Q: What surface of the target, a type II toxin-antitoxin system RelE/ParE family toxin from Gemmatimonadota, does this antibody Fv cover?

The target sequence: MKQARFQIRYEPEVTGFIAKLAKVPQKQVERDFEKLAGRGLKARPPLTGHIEGPIWELRSKVAGYGLYRIFYYRDGAASFHAFYPYHKKDNRLPNRVRVEVLGRYEQLTGKKP

The starting antibody: VH: EVKLVESEGGLVQPGSSMKFSCTASGFDFDVYSMAWVRQVPGKGLEWVANIGNEADYTDYLDSLKSRFIISRDNAKNILYLQMSSLKSEDTATYYCARGQLYTYFAYWGQGTTLTVSS VL: DIVMTQSQKFMSTSVGDRVSVTCKASQNIRHYVAWYQQKPGQSPKALIYSASRRASGVPDRFTGSGSGTDFTLTINNVQSEDLAYFCQQYYSFPTTFGGGTKLEIK

Predicted starting complex, target first:
Amino acid sequence: MKQARFQIRYEPEVTGFIAKLAKVPQKQVERDFEKLAGRGLKARPPLTGHIEGPIWELRSKVAGYGLYRIFYYRDGAASFHAFYPYHKKDNRLPNRVRVEVLGRYEQLTGKKP
Amino acid sequence: EVKLVESEGGLVQPGSSMKFSCTASGFDFDVYSMAWVRQVPGKGLEWVANIGNEADYTDYLDSLKSRFIISRDNAKNILYLQMSSLKSEDTATYYCARGQLYTYFAYWGQGTTLTVSS
Amino acid sequence: DIVMTQSQKFMSTSVGDRVSVTCKASQNIRHYVAWYQQKPGQSPKALIYSASRRASGVPDRFTGSGSGTDFTLTINNVQSEDLAYFCQQYYSFPTTFGGGTKLEIK
Repeated sequence: MKQARFQIRYEPEVTGFIAKLAKVPQKQVERDFEKLAGRGLKARPPLTGHIEGPIWELRSKVAGYGLYRIFYYRDGAASFHAFYPYHKKDNRLPNRVRVEVLGRYEQLTGKKP
Repeated sequence: EVKLVESEGGLVQPGSSMKFSCTASGFDFDVYSMAWVRQVPGKGLEWVANIGNEADYTDYLDSLKSRFIISRDNAKNILYLQMSSLKSEDTATYYCARGQLYTYFAYWGQGTTLTVSS
Repeated sequence: DIVMTQSQKFMSTSVGDRVSVTCKASQNIRHYVAWYQQKPGQSPKALIYSASRRASGVPDRFTGSGSGTDFTLTINNVQSEDLAYFCQQYYSFPTTFGGGTKLEIK
């Protein structure tokens, strides 16, 4: 039985980030967002990962380009909000980026994670 | 380079069924969700249905949900719209469209016209 | 459902003019607006997304502005075709369109 899909809303910095990607990583990121929308709360590793509290990341690993991480949270019964793009070739999330992600979440929602 | 081509339209009587197809080329069809959007003469654009890239979900305008079925064949790069129990208010130009990340529709077919008239 | 209202159905203008087409949402939709151009006998063409970002290949004479409920498409150096312009909200399902604004070129 088909489930209703999750709506995904994008902050402008996320949309801008994706638009500027090279074709190969852009296609992979776009494909992974489609999977996230279709799977909703059933999305699991390696597609997604939990960060802290309500904050998750969409993971797009692309050979030769590394790991694209786009942070999101659930913003309604069947919706996600993608709000912070990050890309670096290493496999570690720097503490400064984690702090920025948490701060941006609070700015957008008025809530502490 | 992205190209979307809808099948031929037609004139049908109320209560009839019709199936449109849309052949896609110039992009990796199975990466993107697809949609049907119709344009009713004099009334403008109306979203009809969406289908996910893996065909794992479909969404419909509520008033059409019982009569319209969206489907896709990713091996052939074809999107379909099956319409049944057609009414005069279904008279419109139907567009195949590709959305950008479930947001807006960046690519449209040329459109195909359905006329439902007694 | 979110209603998108384009209060001006027709606007008279001349080639070379600057024209503003407006669109009002029935609730706050932040920046989740796209604008489309449609020429007679043709399918819609995306011009603007995220309220102010130009789609690929769209000339800079088209600019979008606004947030919340009030949105504007500004067209500089209007060209000679009869053209229709539609707004779309994609903040919430179902996605909905404005009724359109047609430019009448004198």

A: It covers an early strand and the neighboring helices. The target presents Arg5, Gln7, Arg9 and Tyr10 in and beside the strand, and Lys27, Glu30, Arg31 and Glu34 along one helix. Numbering is sequential along each chain. All structures and outcomes here are computed, with each change judged by how a model rates the predicted interface, and none is measured.

Q: The first step is heavy-chain Y57W, in CDR-H2, where the tyrosine lies against the target's Arg5 and Gly38. What happens?

A: The design is predicted to bind better and becomes the parent. Tryptophan keeps the Arg5 contact but not Gly38, and heavy-chain Glu54 loses its salt bridge to target Arg39. The broader ring probably offers arginine a better face to stack on.

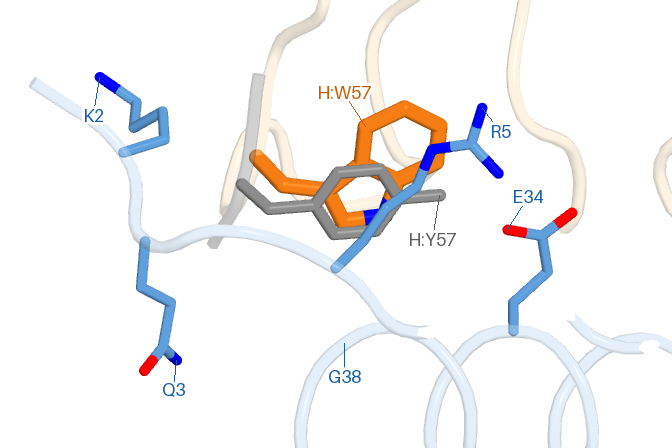
Heavy-chain Y57W near target Arg5 and Gly38, with the old side chain gray, the new one orange and target residues blue. Only one of the repeated predictions is pictured each time, with dashes for its possible hydrogen bonds; a bond that most other predictions lack is treated as absent in the text.

Q: Light-chain Tyr91, in CDR-L3, rests on target Arg9 and hydrogen-bonds through its backbone to Gln7 and Arg9. What does Y91T do?

A: Predicted binding is far weaker, so the parent stays. The model cannot place the antibody confidently. A short, branched side chain may be unable to reach along Arg9 or support the loop.

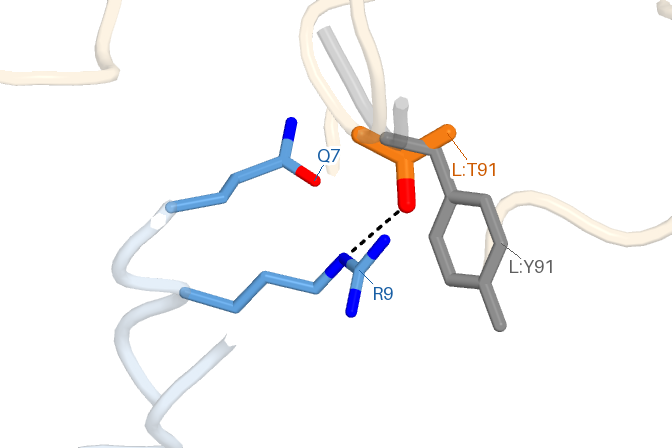
Light-chain Y91T with target Gln7 and Arg9.

Q: Next is heavy-chain L101V + light-chain Y49L. The CDR-H3 leucine touches target Tyr10, Ile18 and Glu30, and the framework tyrosine touches Thr15.

A: The pair is predicted to be neutral and is not kept. Val101 meets target Tyr10 and Phe33, while Leu49 has no stable contact. Heavy-chain Tyr102 now lies against Tyr10 and Ile18, perhaps compensating for the smaller valine.

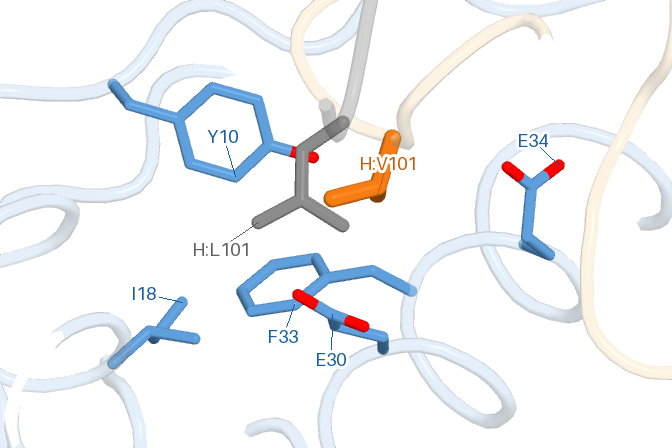
Heavy-chain L101V with target Tyr10, Ile18, Glu30 and Phe33.

Q: What about heavy-chain T58E, where the CDR-H2 threonine only grazes target Lys2?

A: Predicted binding is unchanged, and threonine stays. Glutamate does form a salt bridge with Lys2, but a charge pair at the target's exposed end may gain little over contact with water.

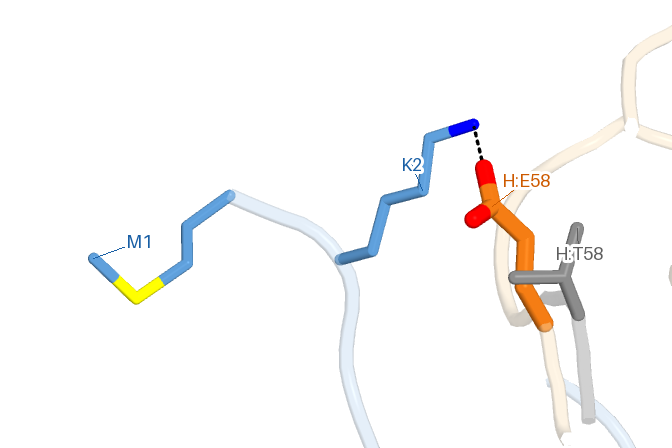
Heavy-chain T58E with target Met1 and Lys2.

Q: Heavy-chain Asn53 sits against target Glu34, while Gly99 in CDR-H3 has no lasting target contact. How does heavy-chain N53S+G99L fare?

A: The modelled interaction gets much stronger, and this becomes the parent. Ser53 still meets Glu34, and Leu99 just brushes it. Target Arg5 gains a salt bridge from heavy-chain Asp59 and a hydrogen bond from heavy-chain Tyr102, while light-chain Ser92 loses its bond to Arg9. Serine may fit more easily, or leucine may steady the loop, but their contributions cannot be separated.

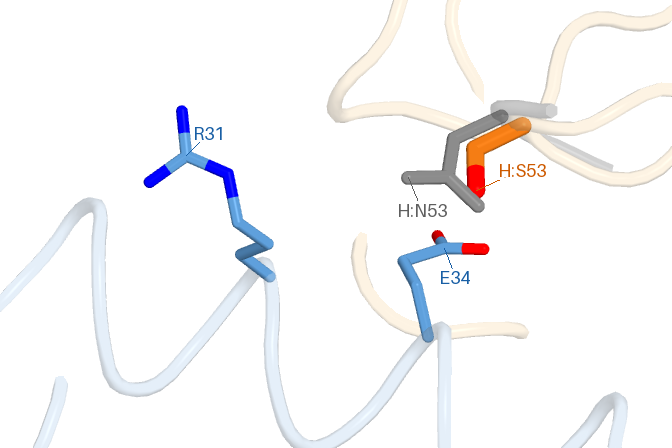
Heavy-chain N53S with target Arg31 and Glu34.

Q: In CDR-H1, heavy-chain Tyr32 lies against target Glu30 and hydrogen-bonds to it. What follows from Y32D?

A: The design is predicted to bind far worse, so tyrosine remains. Aspartate pairs with target Lys27, but it also brings a negative charge close to Glu30. Repulsion and the loss of the ring's contacts probably outweigh the new salt bridge.

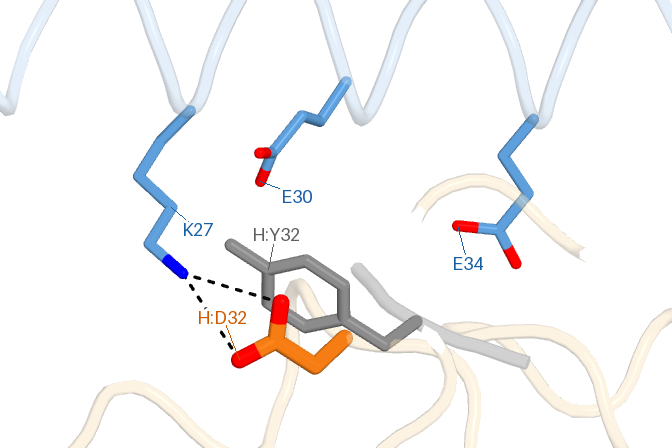
Heavy-chain Y32D with target Lys27, Glu30 and Glu34.

Q: Then comes heavy-chain D59N + light-chain S50M. The aspartate pairs with target Arg5, and the CDR-L2 serine lightly touches Pro12 and Thr15.

A: Predicted binding is sharply reduced, and neither is kept. Met50 lies against Pro12 and Thr15, but light-chain Tyr49 loses Thr15. Asn59 merely skims target Gln3 and Ala4. The missing salt bridge is a plausible cause, though methionine may contribute.

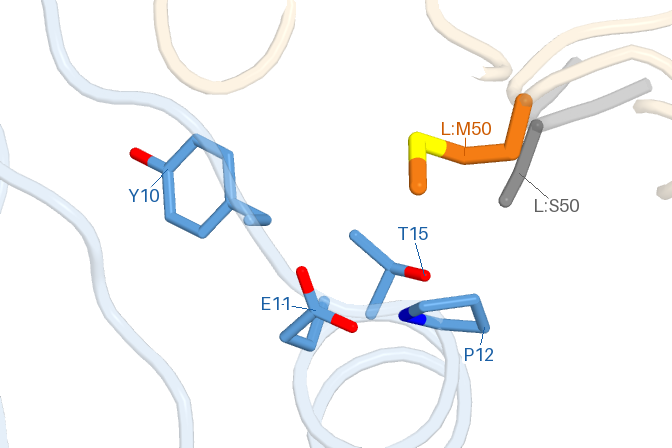
Light-chain S50M with target Pro12 and Thr15.

Q: What does light-chain Y91F do to the tyrosine that rests on target Arg9?

A: It is predicted to be neutral, leaving the parent in place. Phenylalanine keeps the packing and both backbone hydrogen bonds, so the hydroxyl appears dispensable.

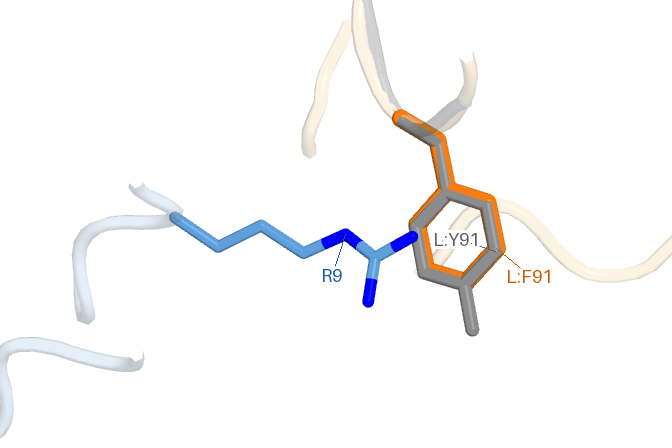
Light-chain Y91F with target Arg9.

Q: And heavy-chain D59Y + light-chain Y91W, replacing the partners of target Arg5 and Arg9 together?

A: The modelled interaction gets much weaker, and the pair is dropped. Trp91 preserves the tyrosine's contacts, whereas Tyr59 makes no consistent contact and heavy-chain Tyr102 also leaves Arg5. That points toward position 59, without clearing the bulkier tryptophan.

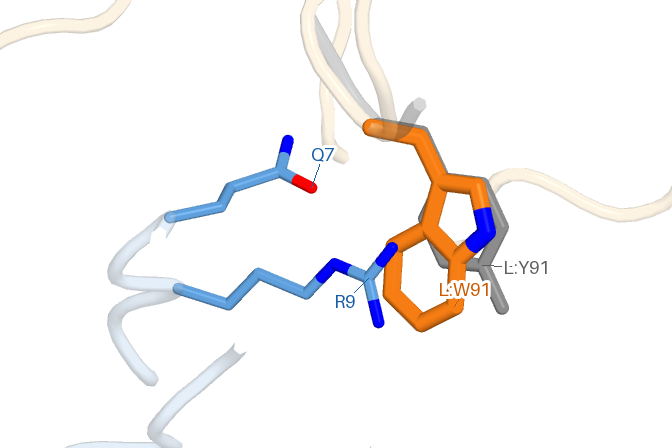
Light-chain Y91W with target Gln7 and Arg9.

Q: Heavy-chain Trp57 lies against target Arg5. What happens with the reversal, W57Y, in this parent?

A: Predicted binding is far weaker, so tryptophan stays. Tyrosine touches Arg5 and Gly38, but hydrogen bonds from heavy-chain Ala55 to target Lys2 and from heavy-chain Tyr102 to Arg5 disappear. The larger ring may help hold this whole region in position.

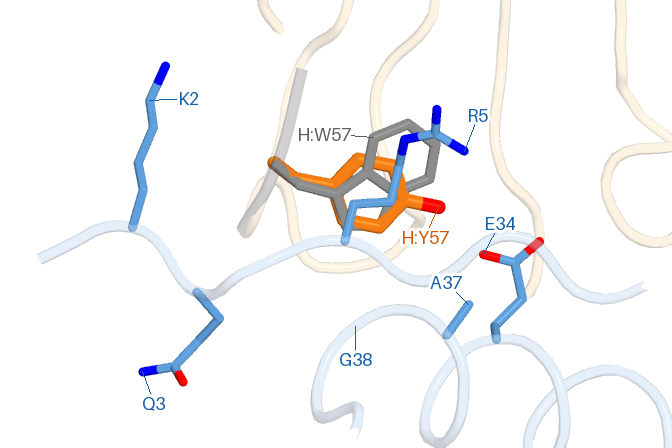
Heavy-chain W57Y with target Lys2, Arg5 and Gly38.

Q: Heavy-chain Thr58 now rests against target Lys2. What about T58I?

A: It is predicted to be deleterious and is set aside. Isoleucine makes no dependable target contact. Since glutamate is tolerated in an earlier parent, a polar side chain seems to suit this spot beside the lysine.

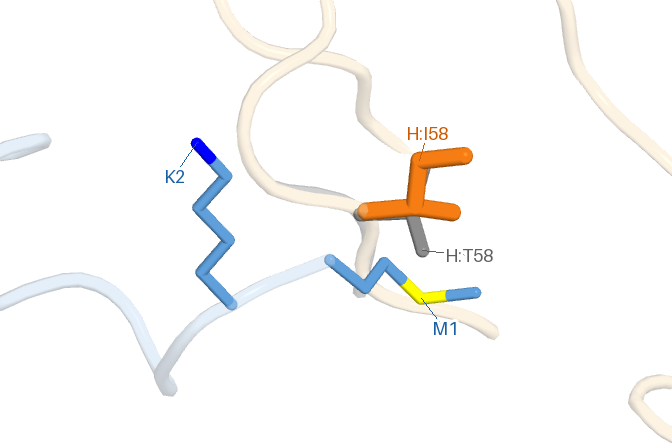
Heavy-chain T58I with target Met1 and Lys2.

Q: How does heavy-chain S53Y fare, at the serine beside target Glu34?

A: The design is predicted to bind much worse, and serine remains. No reliable arrangement of the complex emerges. A space that accepts serine or asparagine is probably too tight for an aromatic ring.

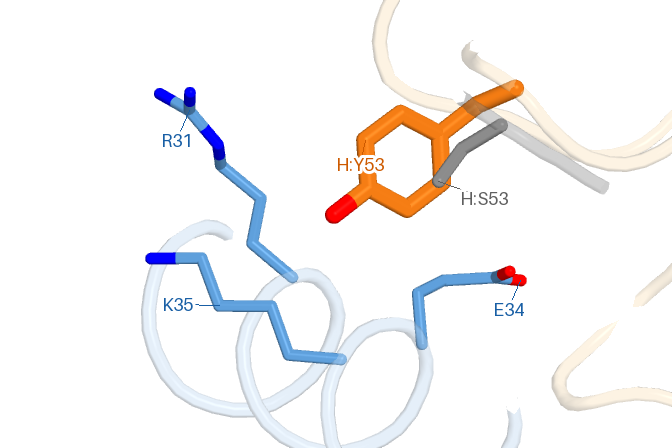
Heavy-chain S53Y with target Arg31, Glu34 and Lys35.

Q: Light-chain Y91R puts an arginine where tyrosine lies along target Arg9. What is the result?

A: Predicted binding is about the same, and the parent is retained. Arginine keeps the backbone bond to Arg9, though not the one to Gln7, and brings like charges together. The contacts do not explain this tolerance. Perhaps its long, flat-ended side chain fills the space as a ring does and threonine cannot.

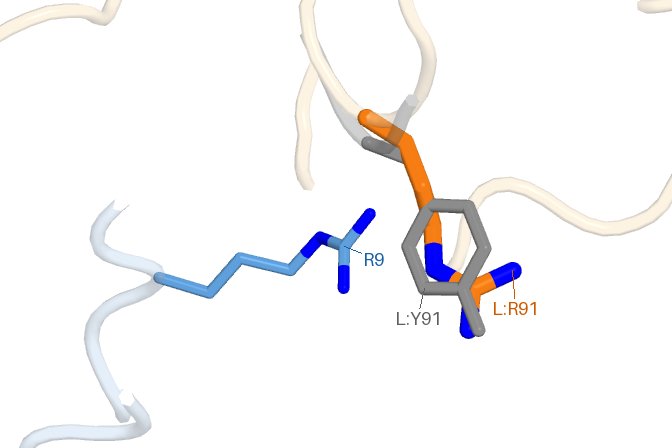
Light-chain Y91R with target Arg9.

Q: Heavy-chain Ser33 hydrogen-bonds to target Glu34 through both backbone and side chain, and heavy-chain Asp59 pairs with Arg5. What does S33N+D59G do?

A: Together they are predicted to be strongly deleterious and are discarded. The model finds no convincing way to seat the antibody. Asparagine might crowd Glu34, and glycine cannot form the salt bridge, so either could be responsible.

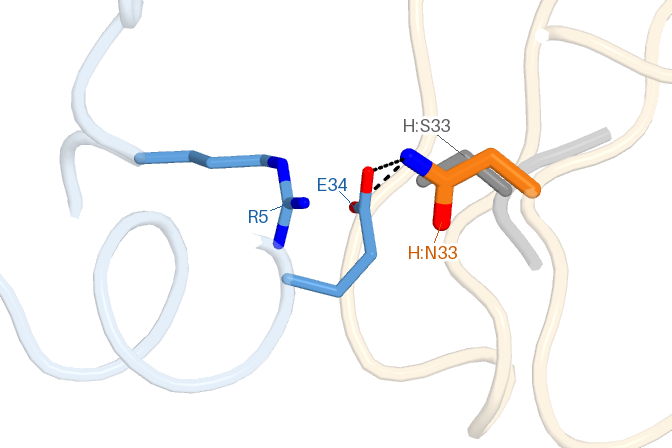
Heavy-chain S33N with target Arg5 and Glu34.

Q: What about heavy-chain S33G alone, at that same contact with target Glu34?

A: Predicted binding is reduced, so serine stays. Glycine retains the backbone bond but has no hydroxyl for the other, which suggests that the side-chain bond matters.

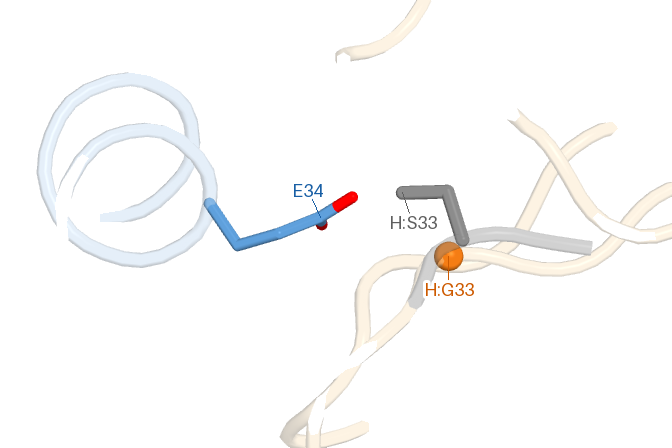
Heavy-chain S33G with target Glu34.

Q: What does heavy-chain W57I do, where tryptophan covers target Arg5?

A: The modelled interaction gets far weaker, and the change is not adopted. Isoleucine touches Arg5 and Gly38, but hydrogen bonds are lost at target Lys2, Gln7 and Glu30, even as heavy-chain Ser53 gains bonds to Glu34. Hydrophobic contact alone apparently cannot replace the broad indole ring.

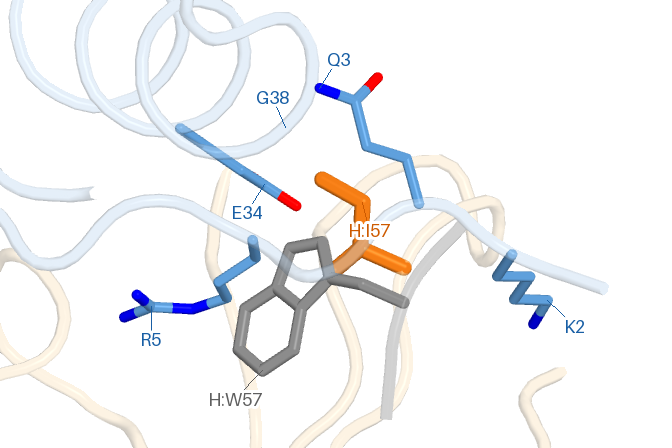
Heavy-chain W57I with target Arg5, Glu34 and Gly38.

Q: Heavy-chain Tyr102, in CDR-H3, hydrogen-bonds to target Arg5 and lies against Arg5 and Gln7. How does Y102L fare?

A: Predicted binding is improved, and this becomes the parent. Leucine gives up those contacts and settles against Glu34 and Ala37 on the target's helix. Tyrosine switches partners among the variants, so a compact hydrophobic side chain may simply fit here better.

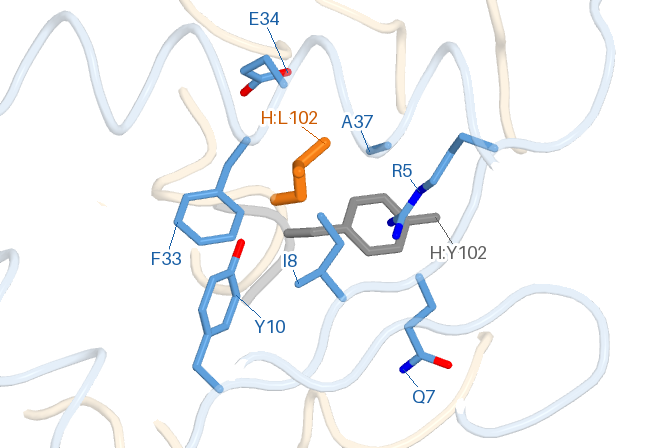
Heavy-chain Y102L with target Arg5, Gln7, Glu34 and Ala37.

Q: Which design is best overall?

A: This last parent, carrying heavy-chain N53S+Y57W+G99L+Y102L and the original light chain. It is predicted to bind far better than the start, with a confidently modelled interface.

Its sequence: VH: EVKLVESEGGLVQPGSSMKFSCTASGFDFDVYSMAWVRQVPGKGLEWVANIGSEADWTDYLDSLKSRFIISRDNAKNILYLQMSSLKSEDTATYYCARLQLLTYFAYWGQGTTLTVSS VL: DIVMTQSQKFMSTSVGDRVSVTCKASQNIRHYVAWYQQKPGQSPKALIYSASRRASGVPDRFTGSGSGTDFTLTINNVQSEDLAYFCQQYYSFPTTFGGGTKLEIK

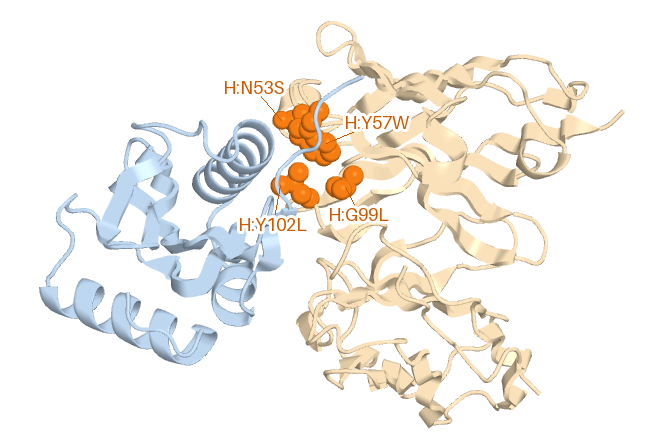
The whole final complex, with the target pale blue, the antibody pale orange and side chains that differ from the start as orange spheres.

Q: What does this target want from a binder?

A: At target Arg5, the predictions favor heavy-chain Trp57 and probably the negative charge of Asp59, although that residue is only ever changed alongside another. Around target Glu34 they favor small polar side chains at heavy-chain 33 and 53 and leucine at 102, with Leu99 supported only in company with Ser53. Target Glu30 is suited by the ring and hydroxyl of heavy-chain Tyr32, while hydrophobic heavy-chain Leu101 covers target Tyr10, Ile18 and Phe33. Along the target's strand, light-chain 91 supplies backbone hydrogen bonds and appears to need a large side chain, with tyrosine, phenylalanine and arginine all serving.

The predictions disfavor an acid at heavy-chain 32, a bulky ring at 53, glycine at 33, a smaller residue at 57, isoleucine at 58 and threonine at light-chain 91. They also suggest that a new salt bridge is not enough by itself, since neither the one to target Lys2 nor the one to Lys27 improves predicted binding.